A minibinder against the enamine deaminase RidA

The starting design was a helical minibinder of 83 residues: SDDDDDDDPGGKKRLKRDLKLLARVRRRLIKENPWYKKVFKKMSLKLQIRVLRVFIEHSKSEDEVVRQYASYLKGYGDEYGIQ

Its target was the enamine deaminase RidA from Hyphomicrobiales: MAKRQSIYSDSFAHQNPIPAACRMGNLVMTGIITGIDHAKPPGSMEEQCELMFARIPEVMKAAGGNTGNIVKLSIGIHDVSQRSALNKLWTQMFPDPANRPVRQTTQVVMDGGKLVQCDIVAWMD

In silico complex, binder last:
């Protein structure tokens, strides 16, 4: 039961030998999910939030679940004054206030044009 | 107007200035680690300039532009598998 399952996603493929997520039993923890597409210059906070939130369901699908399995979303923001950019996408993804994961947002100093990132803790069925 | 090349000398001045800065940034990064040369080769010049302009706008010094550019290039290399 305690055997780890490494989860790789084509949407997040890296050359580093680090899986996009790891499952052990019912627990899933992800690595960092960003809103950066390096085919373009670094996007605005809004553009980065949109891409990051689009990637969340993809990581959960690769882990064998969906956004309903998310228990906690940890969000790093470079500039905390831009926190409100998250709220529209957050409520769109989790519209039922009685069925929302925990969200914790903290300042993280980030380089290379990255304005936002996240990681997920999930409980699979 | 933006469509008339003869009437937009500010755009040509800006591009010339940005190309000079890009050349300095590239030289500094490649001197630090030749791997960055491989990354620049994969990027179109248009992309290189657009990325530079983002960091000019958000940086207080040329040293900061170089540092931010380096971090971007590492992400690019990871995404495109550049060894």

All structures and binding effects described here were computed, and none was measured.

The binder set helices 3 and 4 against two target loops. On helix 3, Leu47 lay along target Ala39, Lys40 and Pro41, while Arg50 and Val51 met Pro41, Val54 met Pro42, and Phe55 covered Gly112 and Gly113. On helix 4, Arg67 formed a salt bridge with target Asp111, Ser71 rested against that aspartate, and Gln68 hydrogen-bonded to it and to the backbone of target Gly112. Binder Tyr72, Tyr76, Glu79 and Tyr80 gathered around target His38. Each round applied swaps to the best design so far, the incumbent.

Round 1. With Tyr72Asp + Gln83His, binding was predicted to be far poorer. Tyr72 had contacted target His38 and Pro42 and hydrogen-bonded to the His38 backbone, whereas Gln83, at the binder's tail, had no stable partner. The variant could not be placed reliably. Losing the aromatic ring was the likelier cause, though the swaps were not separated.

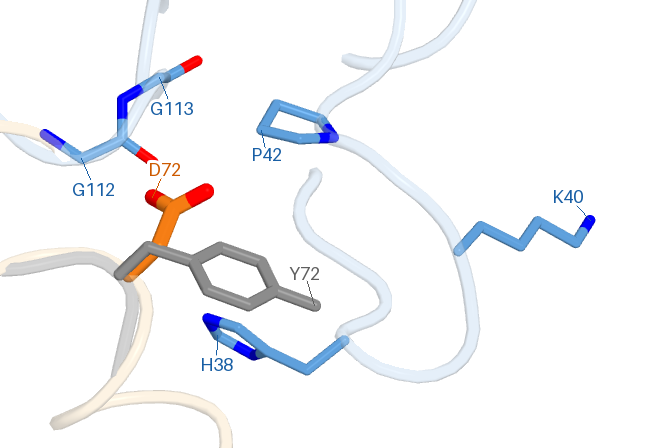
Tyr72Asp overlaid on the earlier pose, with the old side chain gray, the new one orange, and target His38, Lys40, Pro42, Gly112 and Gly113 blue. Throughout, dashed lines are the polar contacts of just the one model drawn; the text goes by what most predictions agree on, which may be fewer bonds.

Round 2. Gln68Leu + Asp78Ser went down as a large predicted regression from the incumbent, with no dependable bound structure. Leucine could not reproduce the hydrogen bonds from Gln68 to target Asp111 and Gly112. That probably mattered more than replacing Asp78, which had only grazed target His14, Gln15 and Asn16 from helix 4.

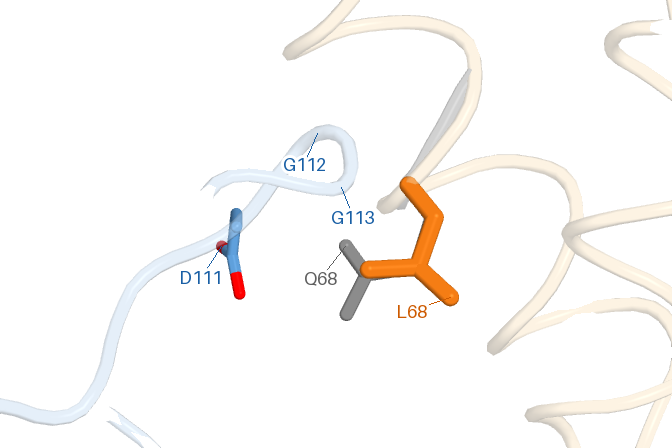
Gln68Leu overlaid on the earlier pose, beside target Asp111, Gly112 and Gly113.

Round 3. All told, the Val51Ala + Glu79Asp variant was predicted to bind more weakly. Alanine scarcely reached target Pro41, where valine had packed. Aspartate kept a hydrogen bond to target His38 but lost the one to its backbone. Binder Tyr80 also left His38, and Phe55 traded target Gly113 for Pro42. Either shortened side chain could have loosened the fit.

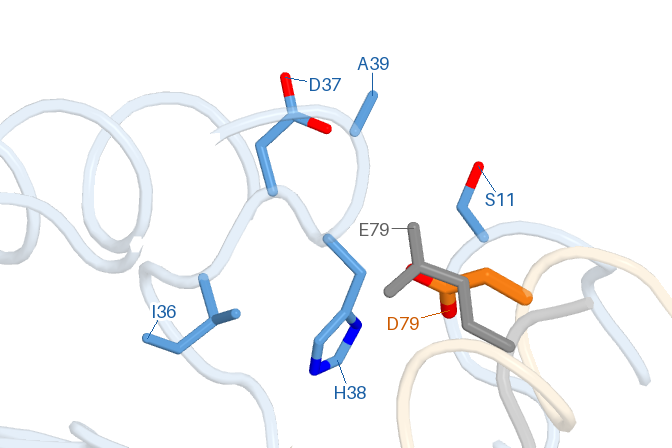
Glu79Asp near target Ile36, Asp37, His38 and Ala39.

Round 4. With Glu79Tyr alone, binding was expected to be much poorer. The swap removed a negative charge near target Asp37, but also the carboxylate that hydrogen-bonded to target His38. No convincing pose emerged, suggesting that this design depended on those bonds.

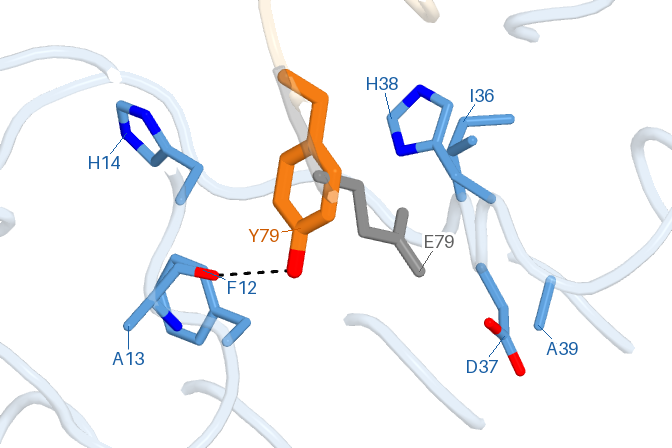
Glu79Tyr near target Ala13, His14, Asp37 and His38.

Round 5. Ser71Leu registered as a steep regression in predicted binding, and its placement was uncertain. The small serine had sat against target Asp111, so leucine may have crowded a charged group that needed polar neighbors.

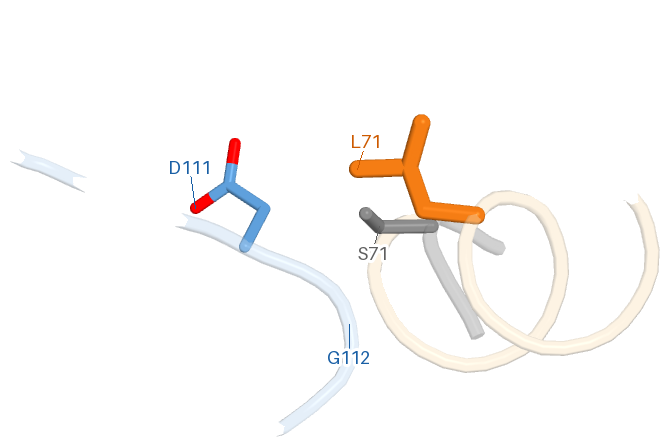
Ser71Leu beside target Asp111 and Gly112.

Round 6. Overall, Leu47Val + Glu79Asp was computed to bind far more weakly, with no trustworthy pose. Both swaps shortened side chains, one lying along target Ala39 to Pro41 and the other bonded to target His38. Lost reach was plausible at either site, and as in round 3, Glu79Asp could not be blamed alone.

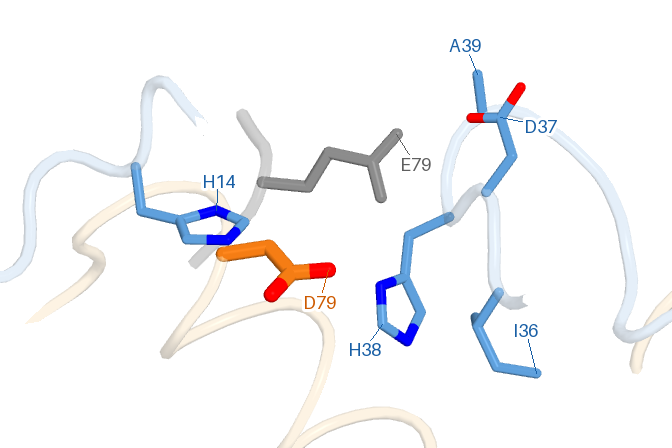
Glu79Asp near target His14, Asp37 and His38.

Round 7. Once His58Arg + Glu79Tyr was made, binding was predicted to be better. On helix 3, His58 had lacked a steady partner, but arginine hydrogen-bonded to the backbone of target Pro42 and Gly43. Tyr79 settled against target Ala13, His14 and His38. Binder Tyr72 exchanged target His38 for Gly112, and Leu47 lost target Ala39. Since only Arg58 distinguished this variant from round 4, it apparently supplied an anchor that let the tyrosine be accommodated. Both swaps were carried forward.

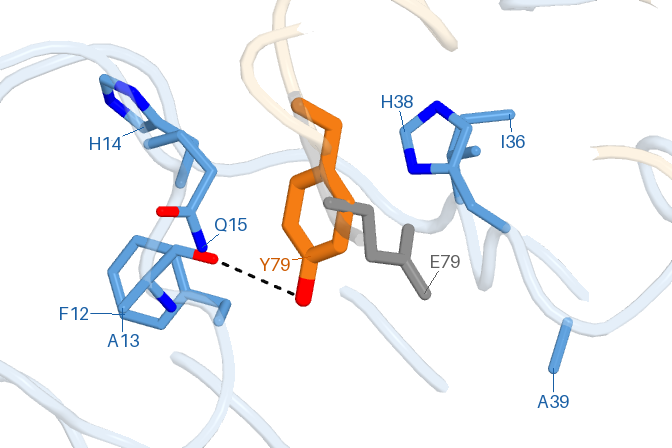
Glu79Tyr among target Ala13, His14, Gln15 and His38.

Round 8. Gln68Leu, now by itself, marked a large predicted regression from the new incumbent and gave no reliable pose. This supported the reading of round 2: target Asp111 and the Gly112 backbone seemed to need glutamine's hydrogen-bonding amide.

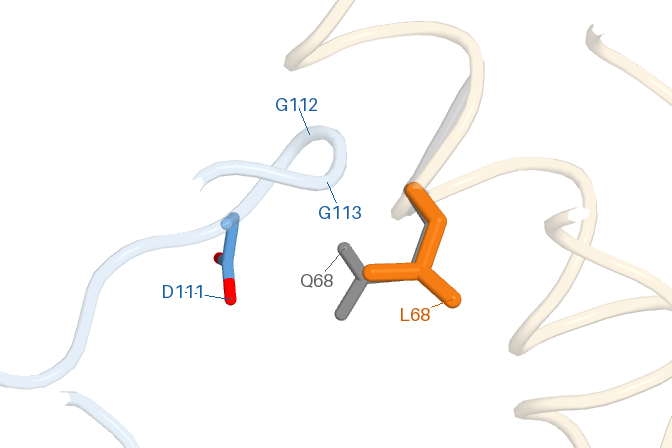
Gln68Leu superimposed on the earlier pose, with target Asp111, Gly112 and Gly113.

Round 9. All told, the Gly75Asp variant was predicted to bind more strongly, and it became the incumbent. Both residues merely brushed target His38, so the contacts did not explain the gain. Replacing a flexible glycine may have steadied helix 4.

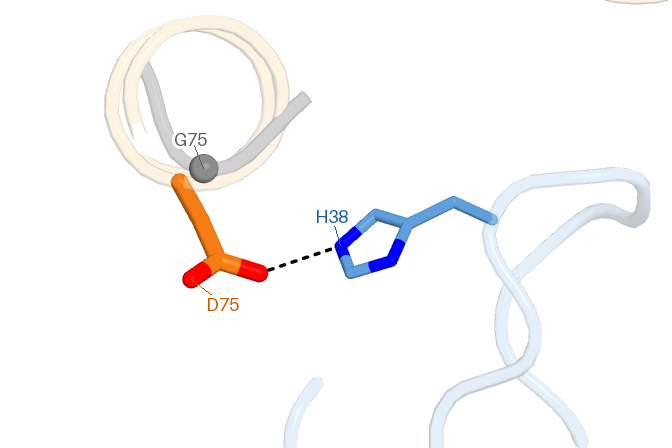
Gly75Asp beside target His38.

Round 10. With Val51His + Tyr79Lys, binding was expected to be far poorer, and the binder found no clear position. Val51 had rested on target Pro41 and Tyr79 on target His38. A bulkier, polar histidine and a flexible, charged lysine could each have fitted those rings badly.

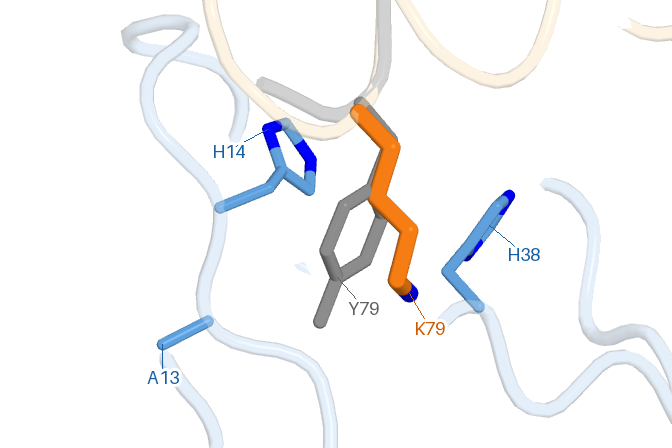
Tyr79Lys overlaid on the earlier pose, near target Ala13, His14 and His38.

Round 11. Arg58Leu counted as a severe predicted regression, without a credible bound structure. The incumbent's arginine had hydrogen-bonded to the backbone of target Gly43, which a leucine side chain could not do. This strengthened the case for Arg58 as an anchor.

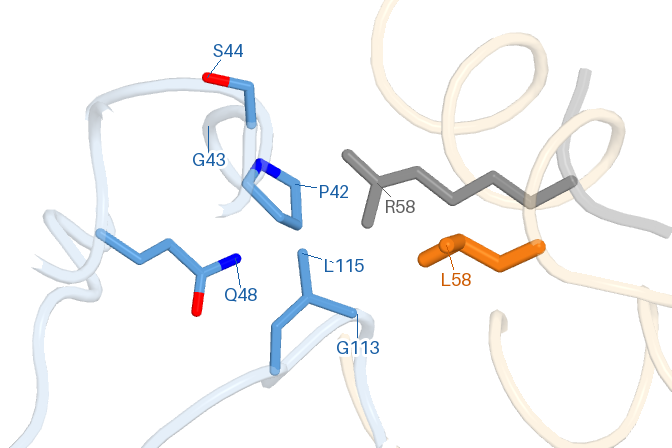
Arg58Leu near target Pro42, Gly43, Ser44 and Gly113.

Round 12. Taken together, Val54Tyr + Tyr79Glu was computed to bind much more weakly. Tyr54 pressed on target Pro42, which valine had only skimmed, and Glu79 hydrogen-bonded to target His38. Binder Ser71 and Tyr72 also gained bonds to the target backbone. However, Glu79 again sat near the like-charged target Asp37, Arg58 lost target Gly43, and Tyr72 lost target Gly112. These costs apparently outweighed the new contacts.

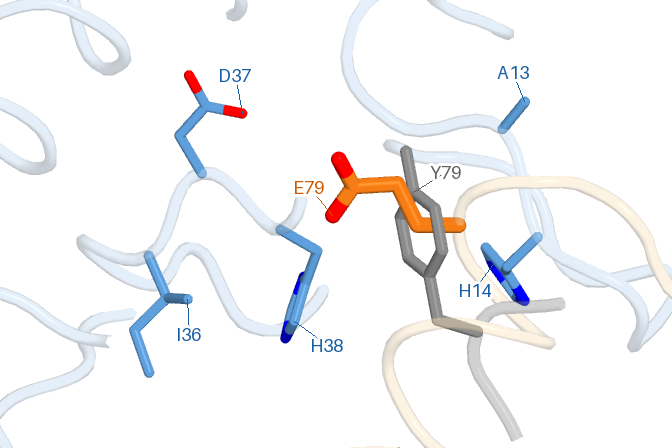
Tyr79Glu near target His14, Asp37 and His38.

Round 13. With Asp7Lys, binding was predicted to be comparable, and the incumbent stayed. Neither residue at this binder loop position held any steady contact with the target. Arg58 added a bond to the backbone of target Pro42, without evident benefit.

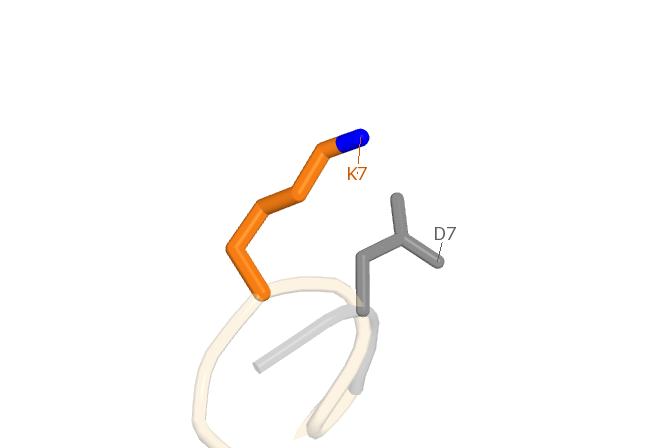
Asp7Lys, with no target residue close enough to draw.

Round 14. Leu47Lys went down as a predicted regression. Lysine gave up leucine's packing against target Lys40 and Pro41 for a hydrogen bond to the target His38 backbone, and binder Tyr76 lost touch with His38. Nonpolar coverage seemed worth more here than the new bond.

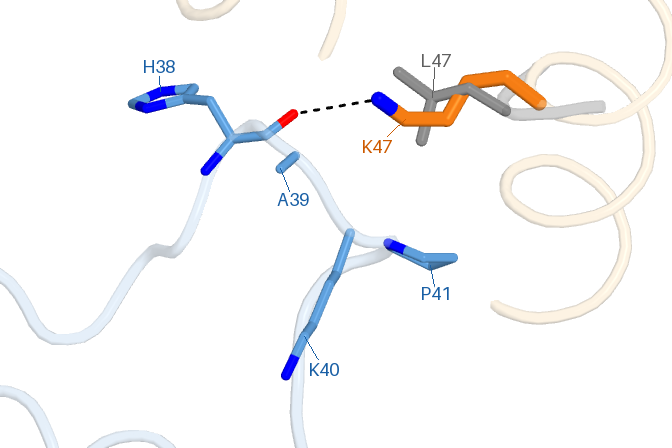
Leu47Lys beside target His38, Ala39, Lys40 and Pro41.

Round 15. In sum, Val51Leu + Gly81Pro was expected to bind far more weakly, and its pose remained unresolved. Leucine may have been too large for valine's place against target Pro41. Alternatively, proline may have distorted the binder loop where Gly81 had lightly touched target Gln15.

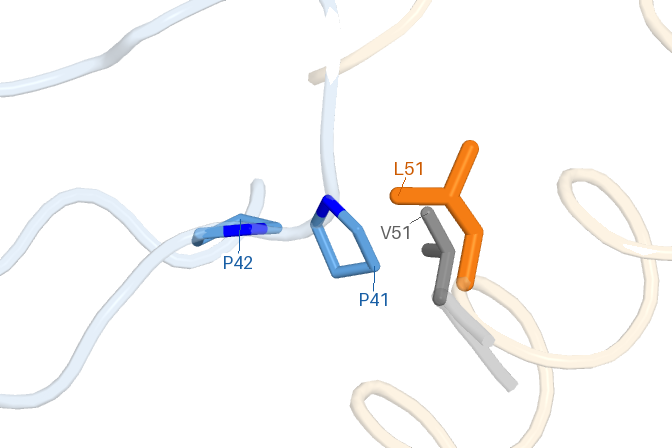
Val51Leu beside target Pro41 and Pro42.

Round 16. When Arg50Asn + Tyr69Phe was made, predicted binding was about the same, and neither swap was kept. Asparagine leaned on target Pro41 as arginine had, while position 69 on helix 4 made no lasting contact either way. The charge of Arg50 appeared dispensable.

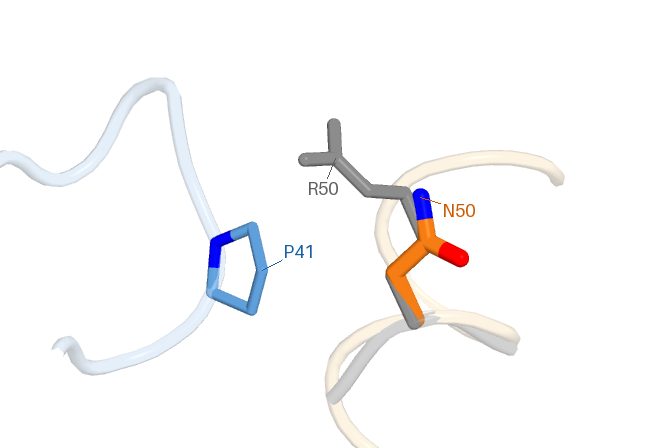
Arg50Asn beside target Pro41.

Round 17. Trp35His + Arg50Gly registered as a predicted improvement on the incumbent and replaced it. Position 35, on helix 2, had no stable target contact before or after, and glycine lost most of arginine's contact with target Pro41. The contacts left the gain unexplained, and neither swap could be credited alone.

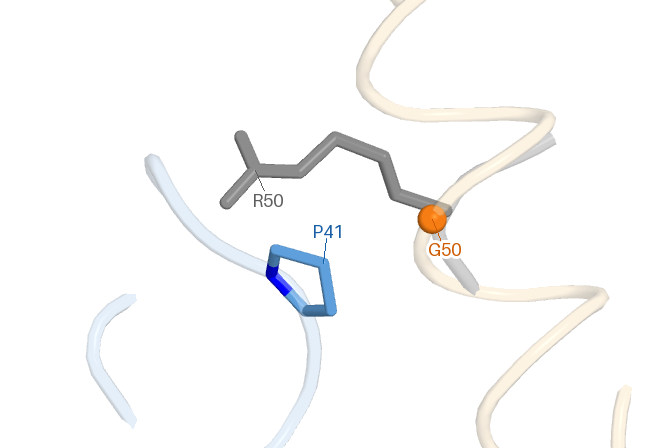
Arg50Gly beside target Pro41.

The best design carried Trp35His + Arg50Gly + His58Arg + Gly75Asp + Glu79Tyr and was predicted to bind far better than the start: SDDDDDDDPGGKKRLKRDLKLLARVRRRLIKENPHYKKVFKKMSLKLQIGVLRVFIERSKSEDEVVRQYASYLKDYGDYYGIQ

Its interface was modelled with confidence. In it, Arg58 hydrogen-bonded to the backbone of target Gly43 and Gly113, bridging the two loops, and Asp75 hydrogen-bonded to target His38.

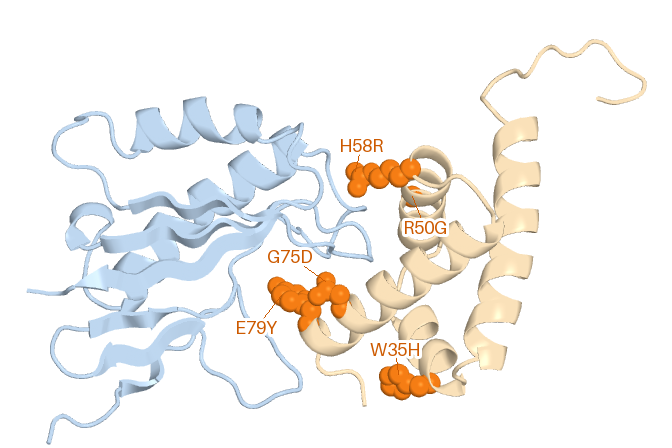
The whole final complex, with the target pale blue, the binder pale orange, and side chains that differ from the start as orange spheres.

The predictions favored polar partners around target Asp111: a hydrogen-bonding glutamine at binder position 68 and a small serine at 71, beside the Arg67 salt bridge, which was never varied. They also favored a long hydrogen-bond donor, arginine, at 58 to reach the target's loop backbone. Leucine was the swap to avoid at 58, 68 and 71.

Against target Lys40 and Pro41, the predictions favored keeping the nonpolar Leu47 and Val51, although position 51 was only ever changed alongside another. Lysine at 47 was disfavored, and position 50 needed no large side chain. Binder Phe55 and Tyr72 supplied aromatic cover over target Pro42, Gly112 and Gly113.

Around target His38, the favored arrangement was binder Asp75 with tyrosines at 76, 79 and 80. Of these tyrosines, only position 79 was varied, and its lesson was conditional: tyrosine there was to be avoided unless Arg58 accompanied it.